Researcher: The target is the ribosomal subunit interface protein from Sutterellaceae: MTAQIVFHGINRSAAVEAAVNEKLEGLAKFDNQIGPCKVTVTQEGHQTMGPFTIRVDLVASGRNLIVTRTNQDVMAALTESFDTIRRSVVEEADKRRQH

The starting nanobody, numbered sequentially along its chain, is: DVQLVESGGGLVQPGGSLRLSCAASGFTINDYVMGWFRQAPGKEREFIGAIIPGLNLVYYAVSEKGRFTISRDNSKNTLYLQMNSLRPEDTAVYYCAAADSEVASDSPDDYDYWGQGTLVTVSS

This is the structural model for those sequences.
């Protein structure tokens, strides 16, 4: 599976694209009902500097989940975003079992 | 003791505008995912949009056509829904919801706290 990746205010980056797809593959280990994923990378700052905002839209178990993280470093924002979405995927699985 | 109280609903003609408010107490709205839903008679609750904790970023439902605007006033601990160009199909009970989560969701089941709802009727 591959994510749709959109860049706003920043040039397309093969390194960012590779990191996104690696992290998406990692999510599949926790839930086999991971669906479409869209990642939007936005430069919020001026003059080619951060902050950068990463937005992840993910379909999981039939619903849409949205995570947004902002960081001065685009790779840190990416990592934070996917760590957060992974925790949410695990938490929602736990809620279903306990509910 | 968490409370969400919606207000601002009423009867409005097609093409009109209405601003809904959701006053929160017992928690700081900037720390929560805050969302708006609506429920028309005989239908399930429909996601309108949600605002992310600590950011001025709003996620709107894919079906949203740009007529509604969600905003937050942290000094008043109040969430708003501005509705423009209202149509009869917008007639519904509108609900404010909060989730103690880092992730916004379009599923009502992921929200922990709900207001009582406020009725919006769009009719000639």
């Amino acid at each position: 599976m591959t994510a749709q990746i959109v860049f706003h205010g920043i040039n397309r980056s093969a390194a960012v694209e590779a990191a996104v797809n690696e992290k998406l593959e990692g999510l599949a280990k926790f839930d086999n009902q991971i669906g479409p994923c869209k990642v939007t990378v936005t430069q919020e700052g001026h003059q080619t500097m951060g902050p950068f905002t990463i937005r992840v839209d993910l379909v999981a178990s039939g619903r849409n989940l949205i995570v947004t993280r902002t960081n001065q470093d685009v790779m840190a924002a990416l990592t934070e975003s996917f760590d957060t979405i992974r925790r949410s995927v695990v938490e929602e699985a736990d809620k279903r079992r306990q509910h | 003791d968490v409370q969400l109280v919606e207000s601002g609903g009423g009867l409005v003609q097609p093409g009109g505008s209405l601003r809904l408010s959701c006053a929160a107490s017992g928690f700081t709205i900037n720390d929560y995912v805050m969302g708006w839903f609506r429920q028309a008679p005989g239908k399930e609750r429909e996601f309108i949009g949600a605002i992310i904790p600590g950011l001025n970023l709003v996620y709107y439902a894919v079906s949203e056509k740009g007529r509604f605007t969600i905003s937050r006033d942290n000094s008043k601990n109040t969430l708003y829904l501005q509705m423009n160009s209202l149509r009869p199909e917008d007639t519904a009970v509108y609900y404010c919801a909060a989730a103690d989560s880092e992730v916004a969701s379009d599923s009502p089941d992921d929200y922990d706290y709900w207001g009582q709802g406020t009725l919006v009727t769009v009719s000639s």

Modeller: Every structure and binding outcome here is a computed prediction, not a measurement.

Researcher: Binder Ala104 makes a backbone hydrogen bond with target Ile66, and Asp110 forms a salt bridge with target Arg63. Could A104V+D110Q cost the binder some grip?

Modeller: Yes, the predicted grip loosens, and no reliable pose emerges. Losing the charge that pairs with Arg63 may matter, though either swap could be responsible.

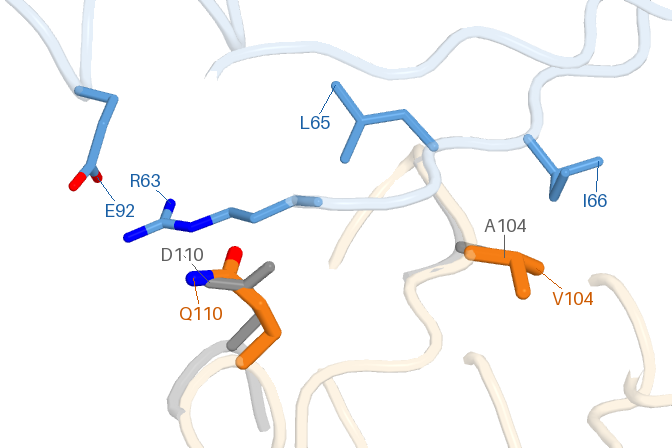
A104V+D110Q beside target Arg63, Ile66 and Glu92, with old side chains gray, new ones orange and target residues blue. These views use one predicted model apiece and draw its polar contacts as dashes; the description keeps to bonds found in a majority of the models.

Researcher: Binder Leu55 and Leu57, in CDR2, both rest against target Thr68. Would you expect L55Q+L57F to destabilise the complex?

Modeller: No, it is predicted to be far more stable, and this becomes the parent sequence. Gln55 hydrogen-bonds to Thr68's side chain and backbone, while Phe57 covers target Arg55, Ile66 and Thr68. A polar partner for threonine and a broader packing surface may both help.

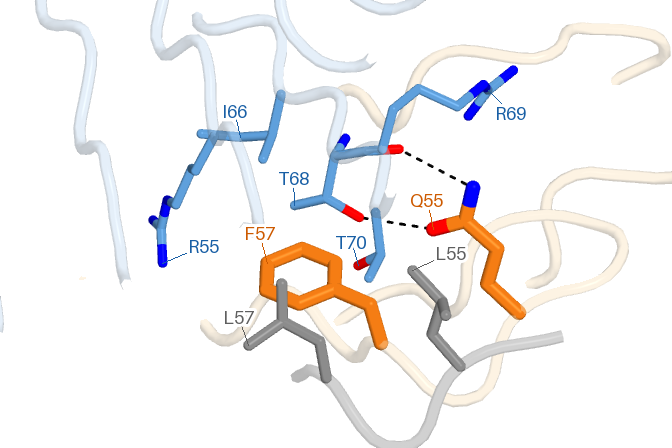
L55Q+L57F beside target Arg55, Ile66 and Thr68.

Researcher: Binder Tyr59 lies against target Ile66, and Asp106 hydrogen-bonds with target Asn64. What would you anticipate from Y59R+D106T?

Modeller: A large decline in predicted binding. Arg59 leaves Ile66 for a backbone hydrogen bond to target Arg55, Thr106 keeps only part of the Asn64 bonding, and binder Gln55 releases target Thr68. The damage seems spread across both loops.

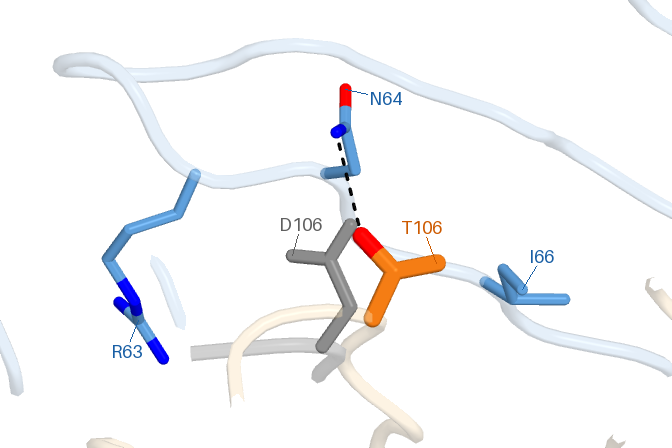
D106T beside target Arg63, Asn64 and Ile66.

Researcher: Binder Ser107 sits against target Arg63. Would S107E tighten or loosen the grip?

Modeller: Loosen it, in the model. Glu107 still touches Arg63 but forms no salt bridge, so it may add bulk and a desolvation cost for little return.

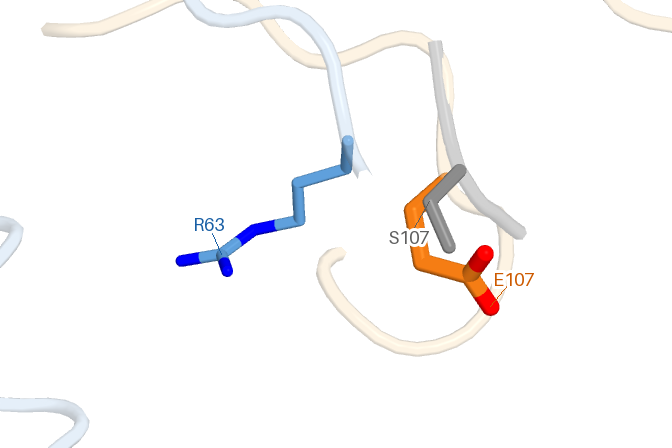
S107E beside target Arg63.

Researcher: In CDR3, Ser101 grazes target Ser88, while Val103 nestles among target Leu65, Thr84, Ile85 and Ser88. Would S101T+V103W outcompete the parent sequence?

Modeller: No, it is predicted to lose by a wide margin. Thr101 has no lasting contact, and Trp103 lies along target helix residues Arg87, Ser88 and Glu91. Tryptophan is probably too large for valine's niche between strand and helix, though its effect isn't isolated.

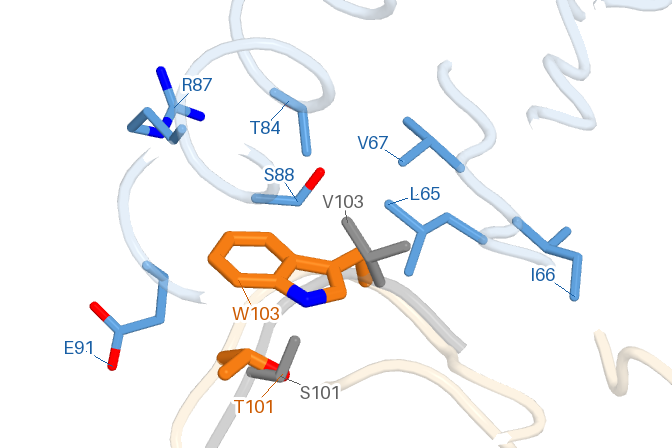
S101T+V103W beside target Leu65, Thr84, Arg87, Ser88 and Glu91.

Researcher: Binder Glu102 forms salt bridges with target Arg69 and Arg87 and touches Thr84. With E102A, does the binder hold on any differently?

Modeller: Yes, its modelled hold weakens. Ala102 only brushes the target, and both bridges vanish, suggesting that these arginines favor an acidic partner.

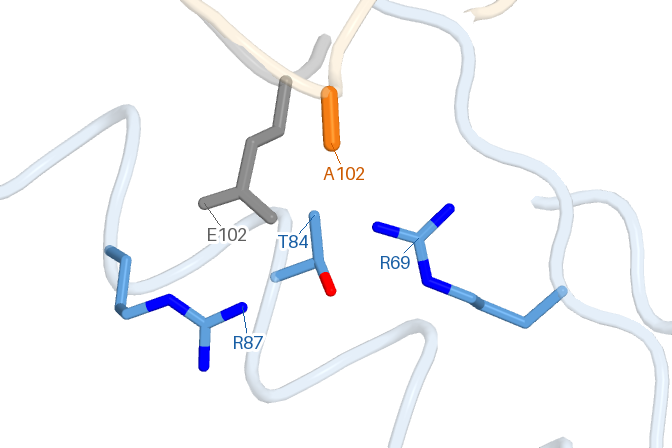
E102A beside target Arg69, Thr84 and Arg87.

Researcher: Binder Ser105 skims target Arg63, Asn64 and Leu65, Ser101 skims the helix, and Val103 fills its niche. Could S101D+V103L+S105D cost some grip?

Modeller: Yes, a great deal by prediction. No dependable pose remains, so contacts cannot tell us whether the added charges or the longer leucine are at fault.

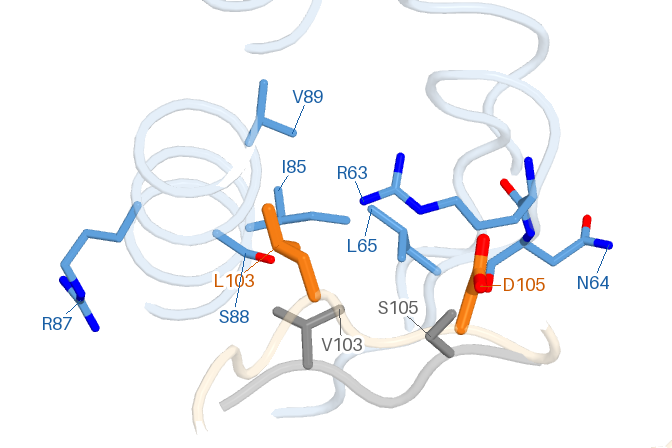
V103L and S105D laid onto the parent sequence's pose, near target Arg63, Leu65, Ile85 and Ser88.

Researcher: Binder Gln55 hydrogen-bonds to target Thr68. Would you expect Q55F to destabilise the complex?

Modeller: Yes, computed stability falls. Phe55 leans on target Thr68 and Arg69, while binder Phe57 loses target Ile66. The ring's packing apparently cannot replace the amide's hydrogen bonds.

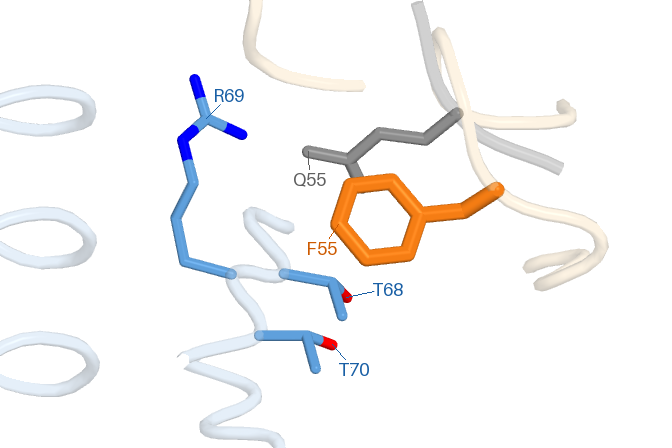
Q55F beside target Thr68, Arg69 and Thr70.

Researcher: What would you anticipate if Q55K replaced that same partner of target Thr68?

Modeller: A decline in predicted binding. Lys55 finds no stable contact, and binder Ile52 loses its contact with target Val67. Glutamine can both donate and accept hydrogen bonds, which probably suits this spot better than a positive charge near target Arg69.

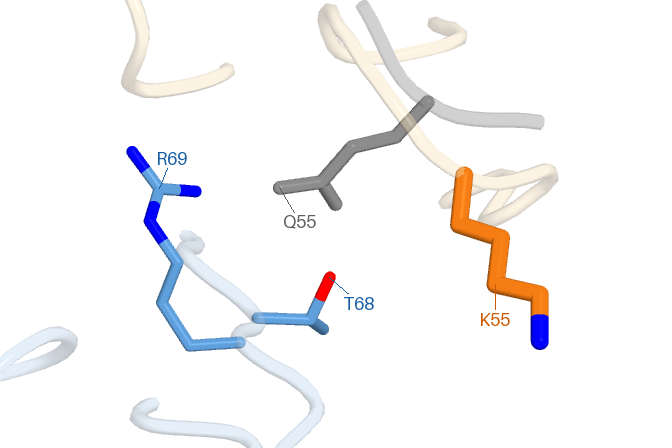
Q55K beside target Thr68 and Arg69.

Researcher: Binder Glu102 pairs with target Arg69 and Arg87, and Val103 sits between strand and helix. Would E102H+V103S tighten or loosen the grip?

Modeller: Loosen it sharply, the predictions say, leaving no convincing pose. Removing an acid and a hydrophobic anchor together plausibly strips CDR3 of much of its hold.

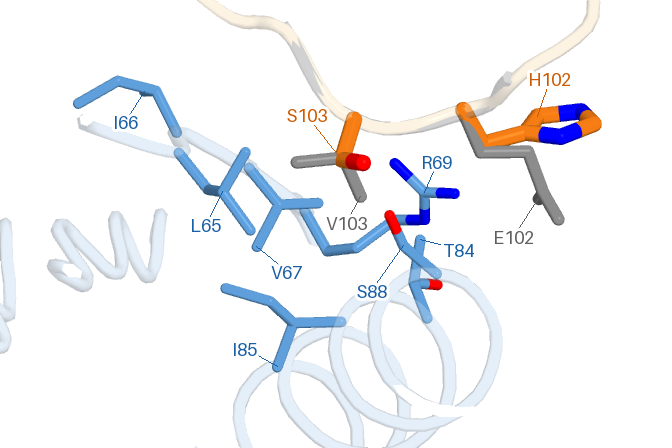
E102H+V103S laid onto the parent sequence's pose, near target Leu65, Arg69, Thr84 and Ile85.

Researcher: Back at binder Ser107, which touches target Arg63, would the S107Y variant outcompete the parent sequence?

Modeller: No, it is expected to fall far behind. Tyr107 still meets Arg63, so the contacts don't explain the drop. Since glutamate also fares worse, this position may prefer a small residue.

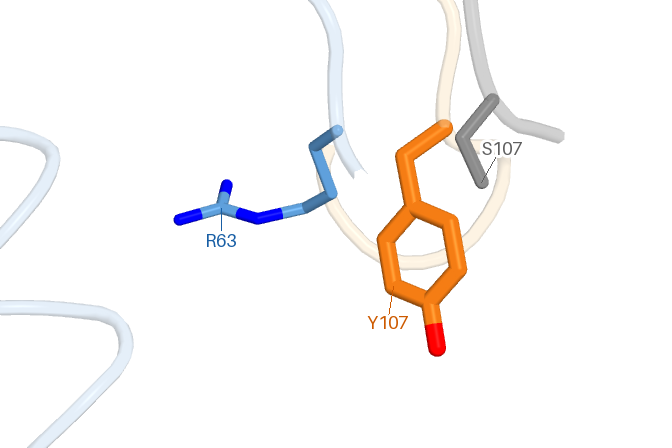
S107Y beside target Arg63.

Researcher: Binder Tyr59 rests on target Ile66. If we swap in Y59E, does the hold change?

Modeller: Yes, the predicted hold is much weaker, and the pose shifts. Glu59 touches target Ile66, Val67 and Thr68 and hydrogen-bonds to Thr68, while binder Gln55 loses its bonds there. Those also vanish in the variant carrying Y59R, so tyrosine may help keep CDR2 aligned. New contacts can come at the expense of existing ones.

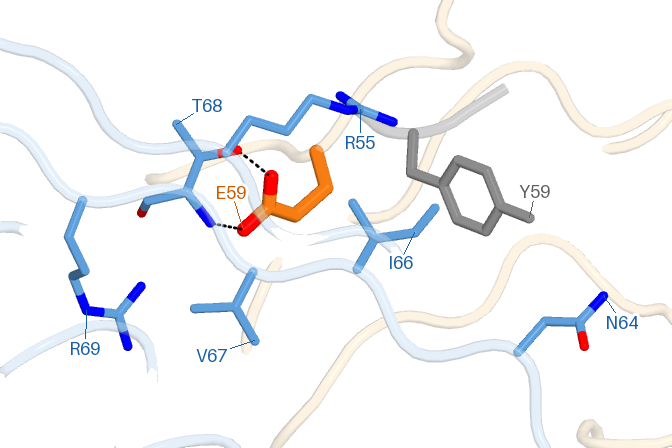
Y59E beside target Arg55, Ile66, Val67 and Thr68.

Researcher: Binder Asp110 pairs with target Arg63 but lies near the like charge of target Glu92. Would D110Y destabilise the complex?

Modeller: Yes, severely in the model. Tyr110 contacts target Arg63, Leu65 and Glu92 and hydrogen-bonds to Ser88, but the salt bridge is gone. That bridge seems to outweigh both the added packing and any relief from repulsion.

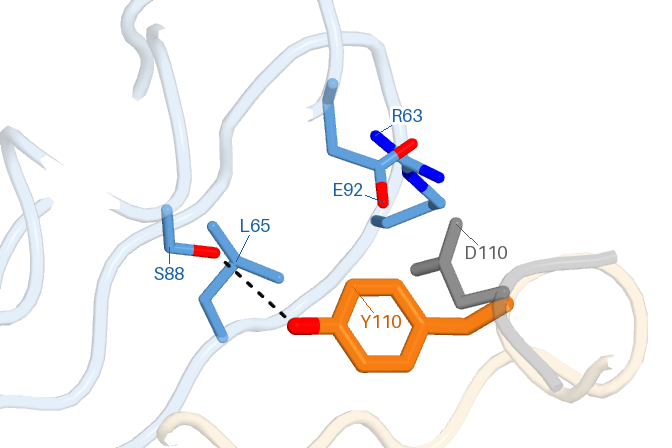
D110Y beside target Arg63, Leu65, Ser88 and Glu92.

Researcher: Binder Glu102 bridges the target arginines, Val103 touches target Leu65 and Ile85, and Ser105 skims the strand. What would you anticipate from E102D+V103K+S105D?

Modeller: A steep predicted decline, with no trustworthy pose to inspect. Aspartate may reach the arginines poorly, and lysine would bring charge into a largely nonpolar niche, but the swaps cannot be separated.

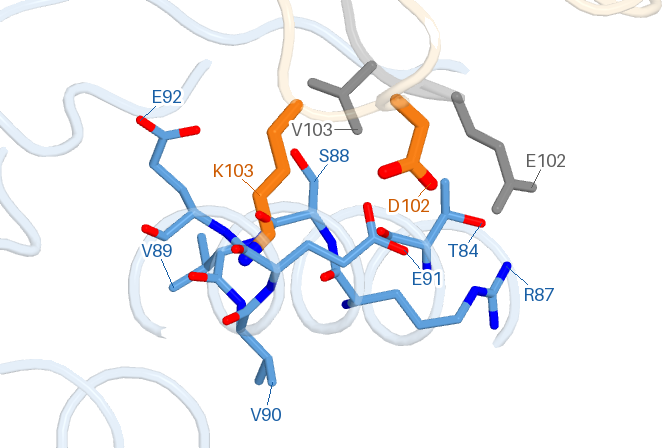
E102D and V103K laid onto the parent sequence's pose, near target Thr84, Arg87, Ser88 and Glu91.

Researcher: Binder Ile52, in CDR2, contacts target Val67. Would I52L tighten or loosen the grip?

Modeller: Tighten it, by prediction, so I52L joins the parent sequence. Leu52 reaches target Thr68 as well as Val67, and binder Val103 also meets Val67. Moving the side chain's branch point probably lets the same hydrophobic bulk fit the strand better.

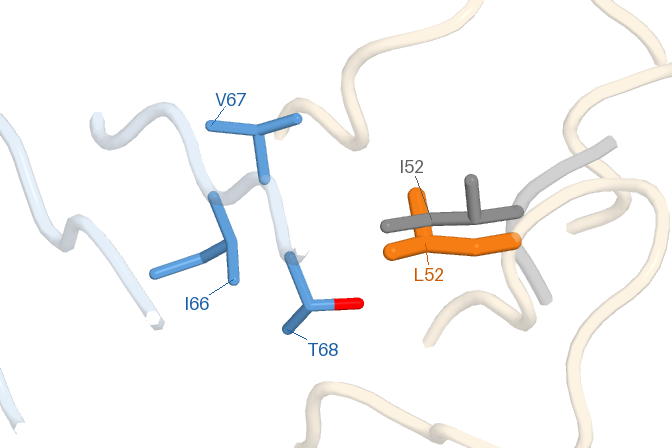
I52L beside target Ile66, Val67 and Thr68.

Researcher: Binder Gln55 bonds to target Thr68, Phe57 covers target Arg55, Ile66 and Thr68, and Ser105 makes only glancing contact. Would Q55Y+F57K+S105T outcompete the parent sequence?

Modeller: No, it is predicted to lose heavily, without settling into a clear pose. Likely contributors are the missing glutamine amide and a lysine that replaces aromatic packing with positive charge beside target Arg55.

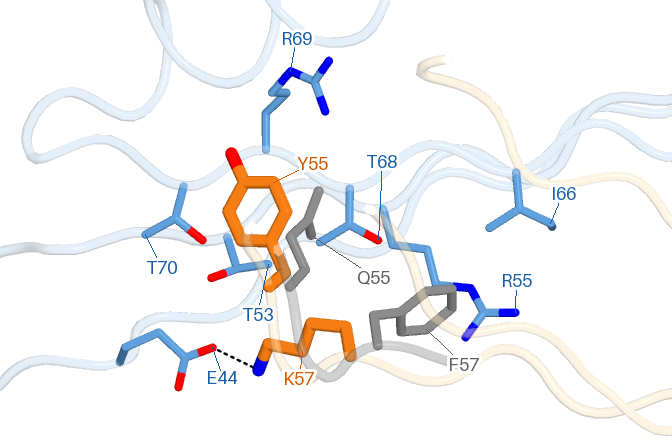
Q55Y and F57K laid onto the parent sequence's pose, near target Arg55, Ile66 and Thr68.

Researcher: Binder Asn30 and Asp100 have no persistent target contact, and Ala104 bonds to target Ile66 through the backbone. With N30L+D100N+A104I, does the binder hold on differently?

Modeller: Yes, its modelled hold is far better, and all three swaps enter the parent sequence. Ile104 keeps the backbone bond and adds packing against Ile66, while Leu30 and Asn100 stay off the interface. The hydrophobic contact is the visible explanation, but the other swaps could help indirectly.

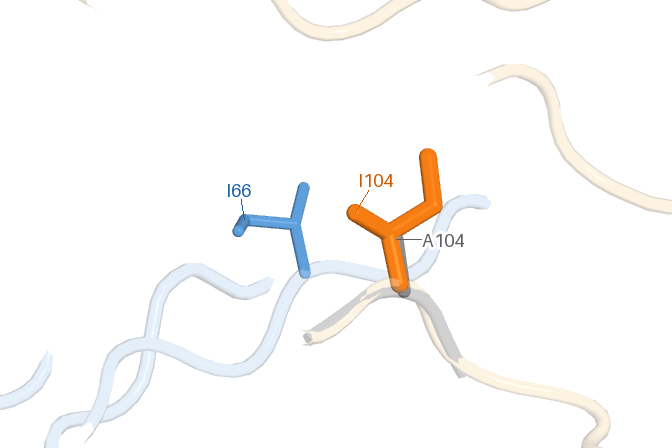
A104I beside target Ile66.

Researcher: Binder Ile104 now both bonds with and leans on target Ile66. Could I104K cost some grip?

Modeller: Yes, the computed grip loosens greatly, and the pose becomes uncertain. Lysine has the same backbone groups, so the side chain appears to matter, probably because charge suits the nonpolar Ile66 poorly.

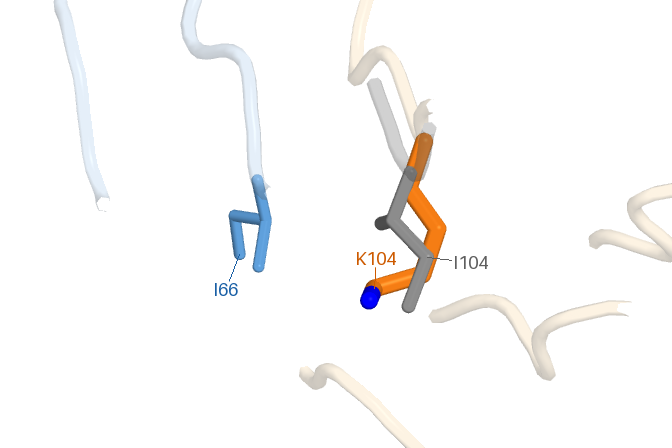
I104K beside target Ile66.

Researcher: Binder Tyr59 touches target Ile66, Glu102 bridges target Arg69 and Arg87, and Val103 contacts target Val67, Thr84, Ile85 and Ser88. Would you expect Y59W+E102A+V103L to destabilise the complex?

Modeller: Yes, predicted stability drops. Trp59 reaches target Asn64 as well as Ile66, but binder Ile104 loses its packing on Ile66, Leu103 no longer meets Ser88, and Ala102 makes no salt bridges. E102A is unfavorable alone, so it probably accounts for some of this.

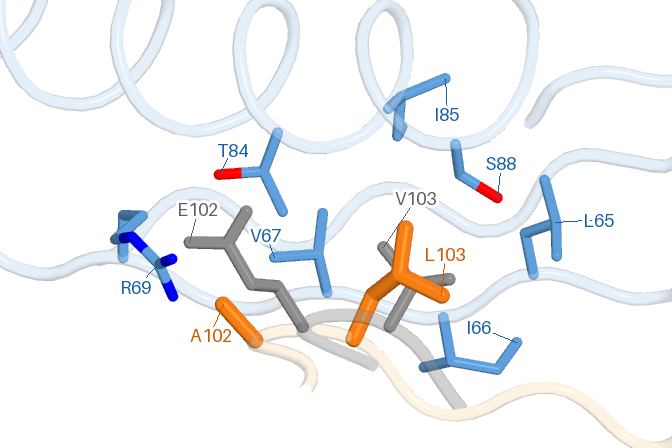
E102A and V103L beside target Val67, Arg69, Thr84, Ile85 and Ser88.

Researcher: Which variant comes out best overall?

Modeller: The one carrying N30L+I52L+L55Q+L57F+D100N+A104I, which has a confidently modelled interface and is predicted to bind far better than the start. Its sequence is: DVQLVESGGGLVQPGGSLRLSCAASGFTILDYVMGWFRQAPGKEREFIGAILPGQNFVYYAVSEKGRFTISRDNSKNTLYLQMNSLRPEDTAVYYCAAANSEVISDSPDDYDYWGQGTLVTVSS

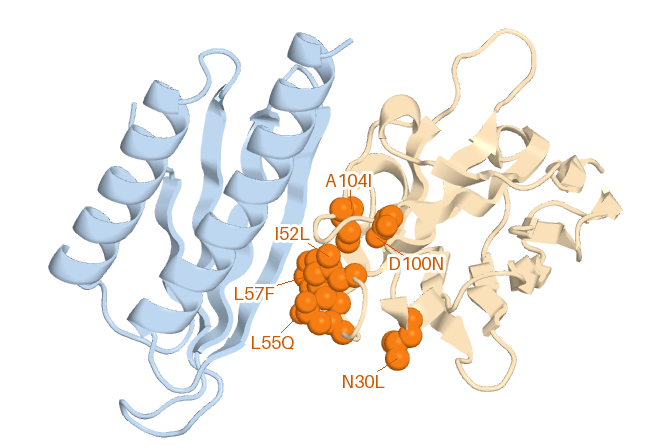
The whole final complex, with the target pale blue, the binder pale orange and side chains that differ from the start as orange spheres.

Researcher: So what does this target want from a binder?

Modeller: The predictions favor a binder that follows the target strand from Arg63 to Arg69 and reaches the neighbouring helix. In CDR2, that means leucine at 52 against target Val67, glutamine at 55 to hydrogen-bond with target Thr68, and aromatic rings at 57 and 59 over target Ile66.

In CDR3, they favor a compact valine at 103 between strand and helix, and isoleucine at 104, meeting target Ile66 with both backbone and side chain. Acids flank this hydrophobic centre: Glu102 for target Arg69 and Arg87, Asp106 for hydrogen bonds with target Asn64, and Asp110 for target Arg63, with a small serine at 107. The preferences at 57, 103 and 106 are less certain, because those positions change only alongside others.

The predictions argue against removing the acids at 102 or 110, enlarging 107, putting charge at 59 or 104, or trading the amide at 55 for a ring or a lysine. Extra packing looks useful here when it leaves the salt bridges and hydrogen bonds intact.